Our target was a PilZ domain-containing protein from Pontibacterium, possibly just one domain of the full protein.

Here is its sequence: MSSLQVYIRHPEEIPIELEQLSRPLPTSHSTQGLGLICHSHNMIIEGSAVELRVPFVEPSITVSGIVNWCRNTGPGFELGIDFDNPDATMRMRMLEQLCQIHQYRLDMREEQGRTLSPDDAAMEWIQRYAALFPNDGV

And here is the 89-residue minibinder we started from: MEEELEELGEILENLPFKDRVEAVKILKKGTEESIEEAREFIKERLPDKPELGDRFAEIAREFRKSPKLYKKMIHFLIMPLLEAMAKNQ

Co-folded model of the target and the binder:
């Protein structure tokens, strides 16, 4: 009951690669951060350390986490991944934001015929955020 | 080189978020004129610390010597903006 593990879900249409690291380590502590739910074609044993990467993101950003649970969903597996320090959680949030920017890039190409570089798309995404929060003290 | 990139970021942290975004947008144009424009913009927003605009432009001109390095600099400056947004979500 007191566990406040909250997850965001990685969009299934954006491929995410998981690489199991050479040796799983025990979960070092109770973690109280934001986690990530994503899909895997293969089962990954609970407690395993994994490295996450999205192939379309540049520059490449990687995030390390620990598989908290793995559930068979029929066509594959669903994983709940925990991050054991605030830096890892922030890097995961960054990765998911870059996925959103990637999708924005694709949408602009499909809907408006605009070909944006990754940095152009990021700047447009950022400018929209700034417009929504004019007095944000970031 | 990493230290100079960190210095650029530290200079921009003296600005509110919207001005950080504008400075990077100006710099992204990639011309000598845009670097001078960024210098003037920062000095206008930080009149008590005019040397920061000068230092920002000095560093940016070093990176402009190589188009690949300049693109990496721009990308490096965009990442903290995204980080700030992630912290506020």
């Amino acid at each position: 009951m007191s566990s406040l593990q909250v997850y965001i879900r990685h969009p299934e249409e954006i491929p995410i690669e998981l690489e199991q690291l050479s040796r799983p380590l025990p979960t070092s502590h109770s973690t109280q951060g934001l986690g990530l739910i994503c899909h895997s074609h293969n089962m990954i044993i609970e407690g395993s350390a994994v490295e996450l990467r999205v192939p379309f993101v540049e520059p490449s950003i990687t995030v390390s986490g620990i598989v908290n649970w793995c559930r068979n969903t029929g066509p594959g597996f669903e994983l709940g991944i925990d991050f054991d320090n605030p830096d890892a959680t922030m890097r995961m949030r960054m990765l998911e934001q870059l996925c959103q920017i990637h999708q924005y890039r694709l949408d602009m190409r499909e809907e408006q015929g605009r070909t944006l570089s990754p940095d152009d798309a990021a700047m447009e995404w950022i400018q929209r955020y700034a417009a929504l929060f004019p007095n944000d003290g970031v | 080189m990493e230290e100079e990139l960190e210095e650029l970021g530290e200079i921009l942290e003296n600005l509110p978020f919207k001005d950080r975004v504008e400075a990077v947008k100006i710099l992204k144009k990639g011309t000598e004129e845009s670097i001078e424009e960024a210098r003037e913009f920062i000095k206008e927003r930080l009149p008590d610390k005019p040397e920061l605009g000068d230092r920002f432009a000095e560093i940016a001109r070093e990176f402009r010597k190589s188009p690949k390095l300049y693109k990496k600099m721009i990308h490096f400056l965009i990442m903290p903006l995204l980080e700030a947004m992630a912290k506020n979500q």

The site lay mostly on the target's helices, from M90 to I101 and from D119 to A130, with loop residues such as P59 and F133 at its edges. The binder faced it with helices 2 and 5. Every structure and binding outcome you will meet here was computed, and none was measured. A script chose the edits, always making them on the best design so far, the current lead.

The first mutant combined the binder edits H75→F and M85→F. H75 had touched the target's P59 and hydrogen-bonded to D119, while M85 lay against I126 and Y129. On this prediction, the pair would make binding much weaker. F75 lost the hydrogen bond, and F85 left I126 to sit among Q97, W125, Y129 and F133. The binder's L82 also let go of Q97. The rings may have disturbed the fit, but this mutant alone could not tell us which mattered.

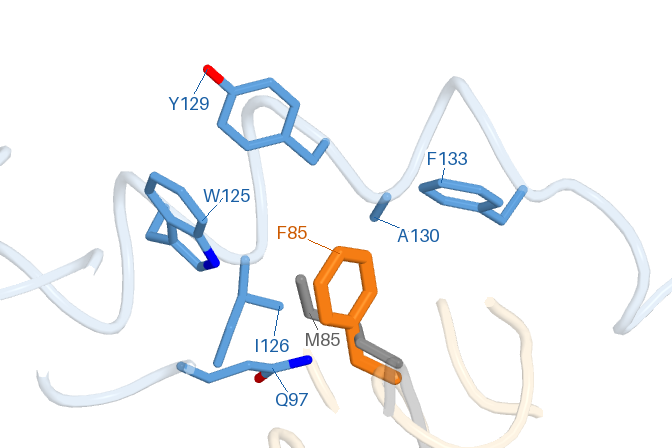
M85→F beside the target's Q97, W125, I126, Y129 and F133, with the old side chain gray, the new one orange and target residues blue. Each close-up shows one of several predicted models, with close polar atoms joined by dashes; only those that persist from model to model count as bonds in the text.

Next came M85→S, replacing that same methionine against the target's I126 and Y129. Relative to the current lead, it weakened the predicted association. Serine kept Y129 and hydrogen-bonded to Q97, but no longer reached I126. A small polar group apparently could not make up for the lost hydrophobic surface.

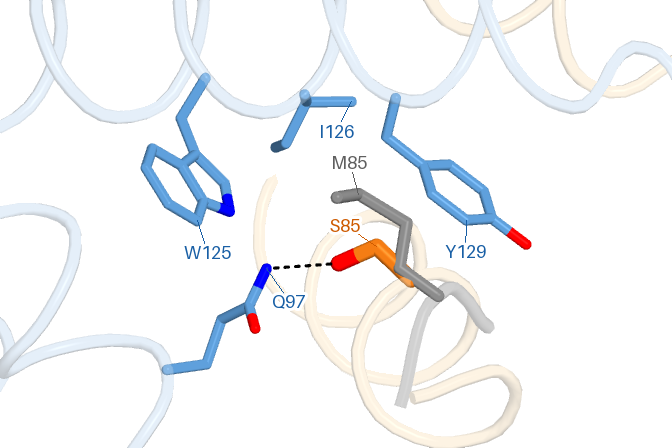
M85→S with the target's Q97, W125, I126 and Y129.

F17→V and I78→F arrived together. F17 had rested on the target's Y129, A130 and V138, and I78 on D119 and M123. There was reason to expect far weaker binding. The complex could not be modelled reliably, so we had no new contacts to read. Either shrinking one hydrophobic side chain or enlarging the other might have spoiled the fit.

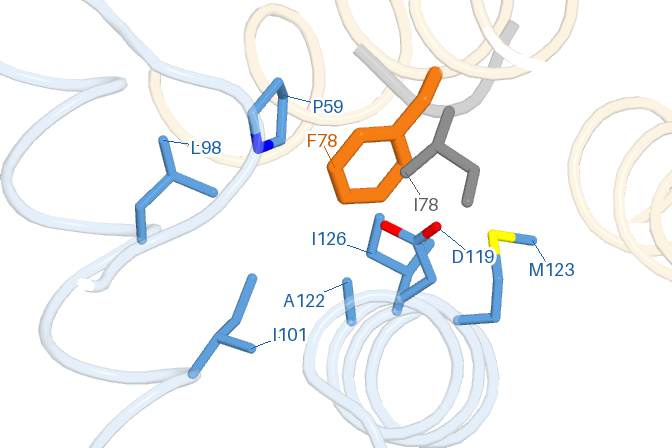
I78→F near the target's D119, A122, M123 and I126.

M85→E put an acid where methionine had met the target's I126 and Y129. By the prediction, this would make binding much weaker. Like serine, glutamate hydrogen-bonded to Q97 and kept Y129 while losing I126. Holding a charge against a largely nonpolar surface probably added to the cost.

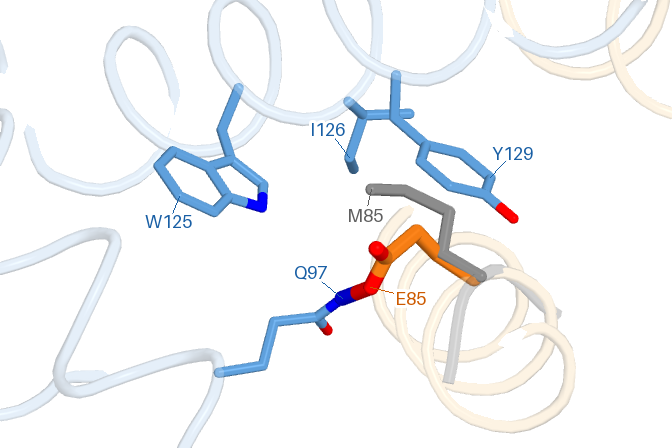
M85→E with the target's Q97, W125, I126 and Y129.

With A86→D we moved one residue along helix 5, to an alanine that only grazed the target's M90, R93 and Q97. Against the current lead, the modelled association weakened. Aspartate did form a salt bridge with R93, but that may not have repaid the cost of stripping water from a charge beside the target's methionines.

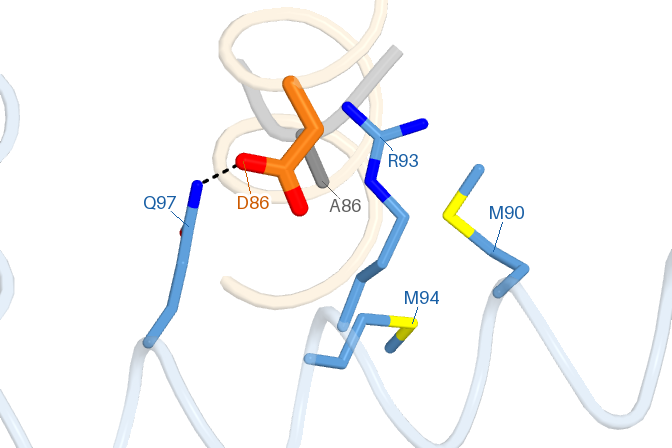
A86→D among the target's M90, R93, M94 and Q97.

L82→Y changed a leucine nestled among the target's M94, Q97, I101 and I126, its backbone hydrogen-bonded to Q97. We had reason to expect much weaker binding from this edit. Tyrosine kept I101 and I126 and reached P59 and L98, but gave up M94 and Q97. The long, polar-tipped ring was probably the wrong shape for this hydrophobic pocket.

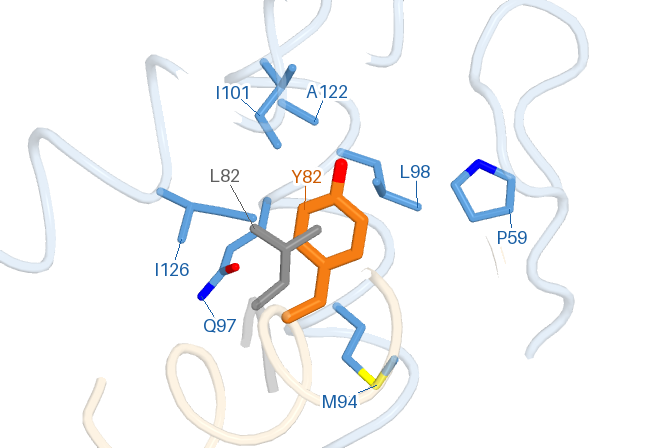
L82→Y with the target's P59, M94, Q97, L98, I101 and I126.

Another mutant paired I74→F with L82→N. I74 had hardly met the target's D119, whereas L82 filled the pocket we just saw. The prediction was for far weaker binding, with no dependable placement of the binder. An amide among nonpolar side chains was a plausible cause, though the ring at 74 could have contributed.

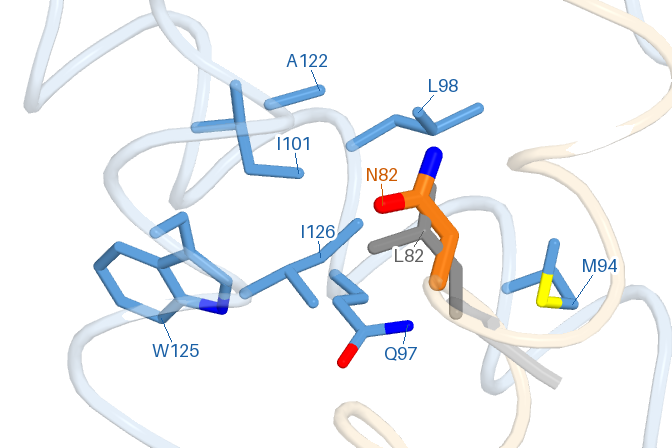
L82→N, superimposed on the lead's pose, near the target's M94, L98, I101 and I126.

Then H75→F appeared alone, replacing the histidine that touched the target's P59 and hydrogen-bonded to D119. Relative to the current lead, it did not appreciably alter the predicted association. The ring lay against E58, P59, P118 and D119, and the binder's K28 gained a salt bridge to D119, perhaps offsetting the lost hydrogen bond. That pointed to M85→F as the likely trouble in our first mutant.

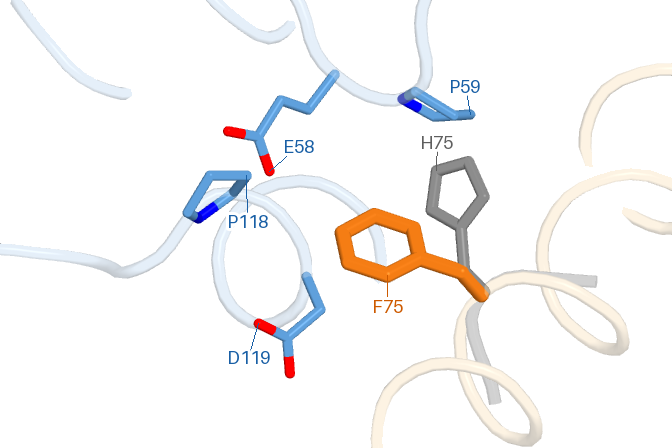
H75→F beside the target's E58, P59, P118 and D119.

A86→G removed the methyl group that had brushed the target's M90, R93 and Q97. Here we could expect weaker binding. The glycine backbone hydrogen-bonded to R93, but the binder's L82 lost its packing against Q97. Glycine offers no side chain to bury and tends to loosen helices, and either could explain the result.

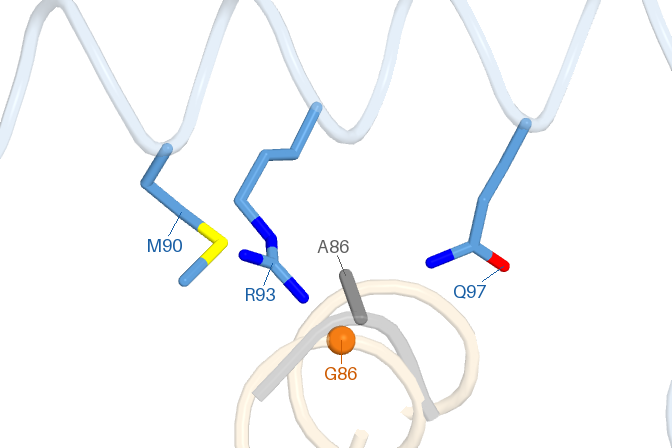
A86→G with the target's M90, R93 and Q97.

F17→L was then combined with L82→Y, changing both the ring on the target's Y129, A130 and V138 and the leucine between M94, Q97, I101 and I126. On this prediction, binding would be much weaker, and no trustworthy arrangement emerged. The tyrosine had already been costly alone, so we learned little about leucine at 17.

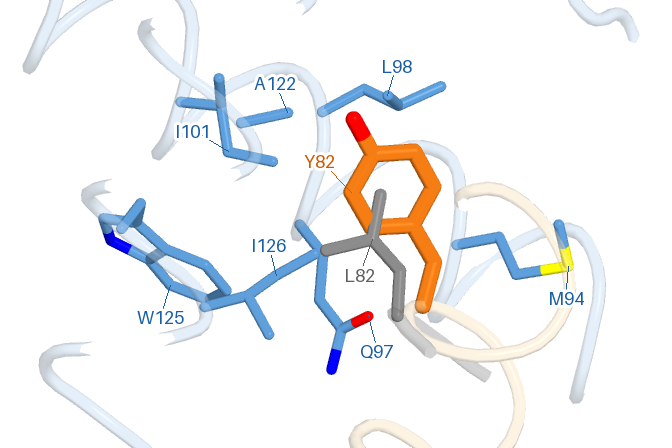
L82→Y near the target's M94, Q97, L98, I101 and I126.

K25→E and Q89→E introduced acids at separate places. K25 had leaned on the target's Q127, and Q89, in a binder loop, had skimmed R93 and Q97. Compared with the current lead, the computed association weakened sharply, and the binder's position was uncertain. Extra negative charge might be unwelcome near a site bearing D119 and D120, but we had no contacts to confirm it.

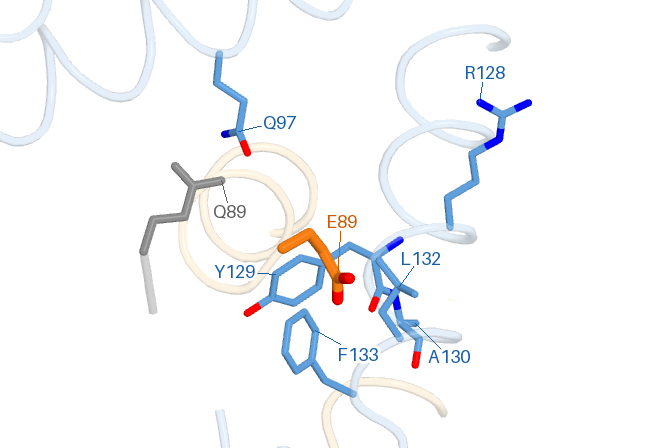
Q89→E, superimposed on the lead's pose, near the target's Q97, R128, Y129 and F133.

I78→L and L82→I swapped isomers. I78 had touched the target's D119 and M123, and L82 had touched M94, Q97, I101 and I126. There was reason to expect binding neither stronger nor weaker. L78 kept the same partners, while I82 traded Q97 for L98. Preserving size and hydrophobic character seemed to be enough, at least in this combination.

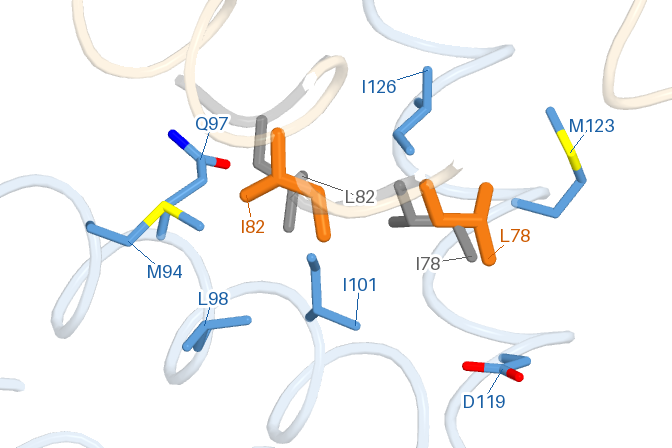
L82→I and I78→L with the target's M94, L98, I101, D119, M123 and I126.

L81→G came with M85→L. Both original residues had covered the target's I126, and M85 also met Y129. The pair would, by prediction, make binding much weaker. No credible complex was obtained. Glycine might have uncovered I126 and softened the helix, but we could not separate that from the effect of a branched residue at 85.

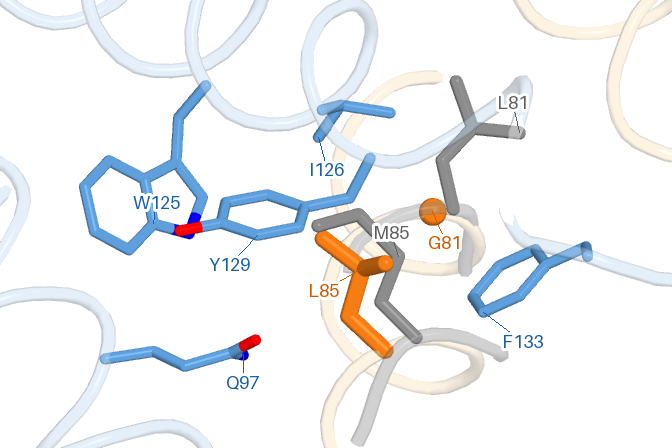
M85→L and L81→G near the target's Q97, W125, I126, Y129 and F133.

H75→N and L82→D replaced the histidine by the target's P59 and D119 and the leucine in the hydrophobic pocket. Relative to the current lead, they greatly weakened the modelled association and left the binding geometry unresolved. Burying a carboxylate near M94, I101 and I126 was the likelier problem, although neither edit was tested alone.

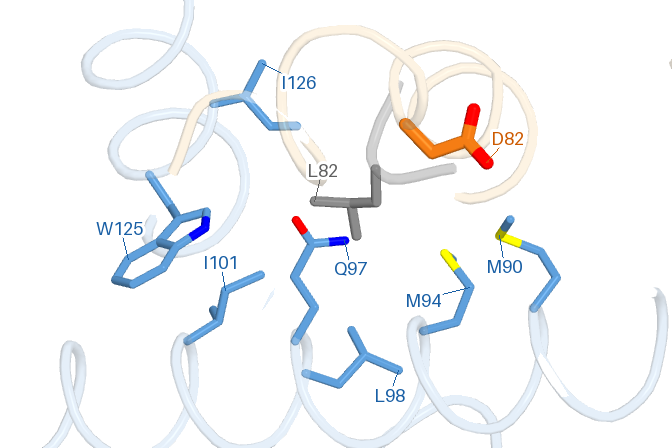
L82→D, superimposed on the lead's pose, near the target's M94, L98, I101 and I126.

Q89→Y enlarged the binder's terminal residue, which had made only glancing contact with the target's R93 and Q97. We could expect binding to stay about the same. Tyrosine settled against R93, while the binder's E83 lost M90. A contact at a flexible chain end may simply be worth little.

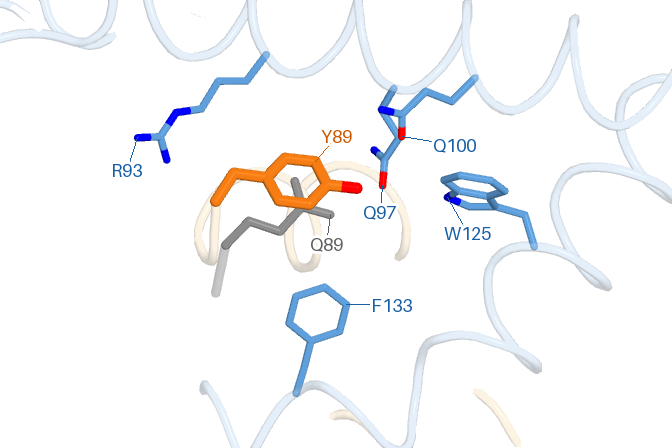
Q89→Y with the target's R93, Q97, Q100, W125 and F133.

A86→F put a ring in place of the alanine that just reached the target's M90, R93 and Q97. On this prediction, it would make binding weaker. Phenylalanine packed against M90, R93 and M94, but the binder's L82 lost both its packing and its hydrogen bond with Q97. The ring may have been bulky enough to shift the helix.

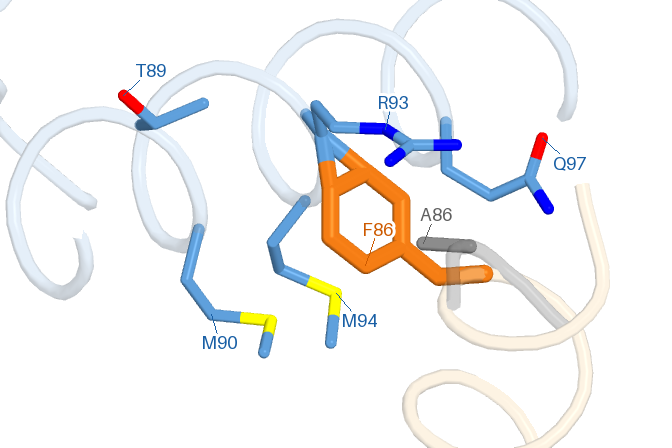
A86→F among the target's M90, R93, M94 and Q97.

M85→K tried a positive charge where methionine lay on the target's I126 and Y129. The predicted association was weaker than the current lead's. Lysine ran along W125 and Y129, but both it and the binder's L81 lost I126. Phenylalanine, serine and glutamate at 85 had also lost I126, suggesting that methionine's flexible, nonpolar reach mattered. The starting design still led.

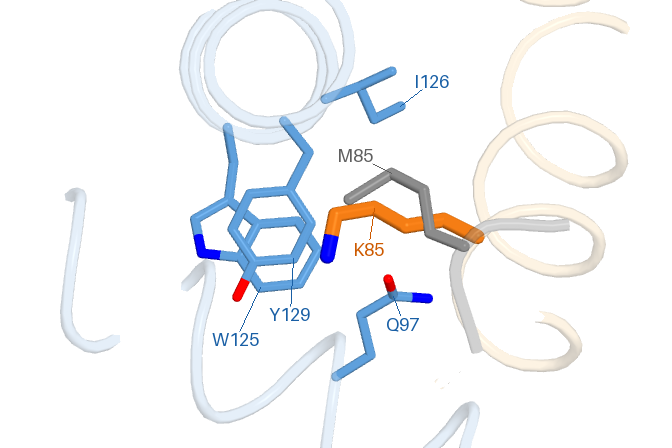
M85→K with the target's Q97, W125, I126 and Y129.

A86→V added a pair of methyl groups to the alanine lightly touching the target's M90, R93 and Q97. There was reason to expect that this made binding stronger. Valine packed against all of those and M94, and its backbone hydrogen-bonded to R93, although the binder's L82 lost its hydrogen bond to Q97. It seemed to fill the space without aspartate's charge or phenylalanine's bulk. This mutant became the current lead.

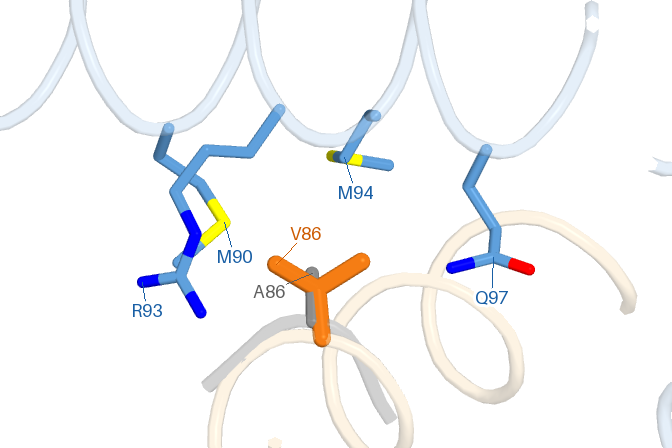
A86→V among the target's M90, R93, M94 and Q97.

On that background came V21→I and P80→N. V21 had touched the target's I126, while P80 had no lasting contact with the target. On this prediction, the pair would make binding stronger. I21 kept I126 and reached Q127, and N80 made no steady contact either. The binder's K18 gained a hydrogen bond to the backbone of F133, and its M79 met L98, though its K25 lost Q127. Better packing at 21 or removing a proline from helix 5 could explain the gain, and we could not divide the credit. Both edits were kept.

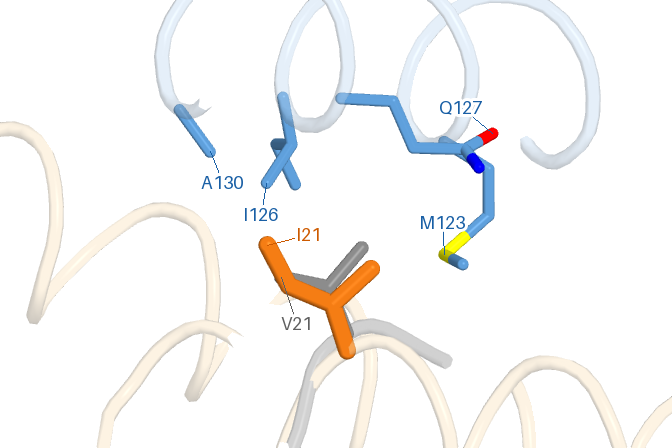
V21→I beside the target's M123, I126, Q127 and A130.

That mutant was the best overall. Carrying A86→V, V21→I and P80→N, it had a confidently modelled interface and was predicted to bind far better than the starting design.

Here is its sequence: MEEELEELGEILENLPFKDRIEAVKILKKGTEESIEEAREFIKERLPDKPELGDRFAEIAREFRKSPKLYKKMIHFLIMNLLEAMVKNQ

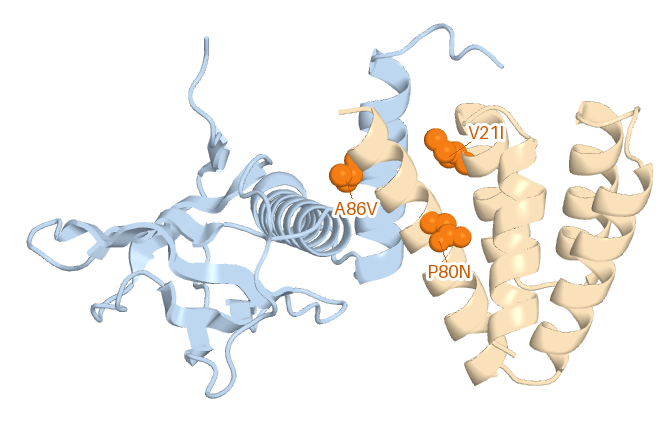
The final complex, with the target pale blue, the binder pale orange and the side chains that differ from the start as orange spheres.

So what did this target want? The predictions favored a fitted hydrophobic face on binder helix 5. Position 82 called for a leucine-sized aliphatic residue against the target's M94, L98, I101 and I126. Position 85 did best with methionine across I126 and Y129, and position 86 with valine against M90, R93, M94 and Q97. The binder's I78 and L81 completed that face over the target's M123 and I126.

From helix 2, the favored design laid F17, I21 and V24 over the target's A130, I126 and M123, with K18 bonding to the F133 backbone and K28 pairing with D120. Those positions were never tested singly, so their requirements were less certain. Binder positions 75 and 89 each tolerated an aromatic replacement without a predicted gain.

The predictions argued against the large rings tried at 82, 85 and 86, against charges or small polar groups in that face, and against glycine in helix 5. A new hydrogen bond or salt bridge did not by itself promise improvement. What they favored was nonpolar side chains sized to the space the target offered.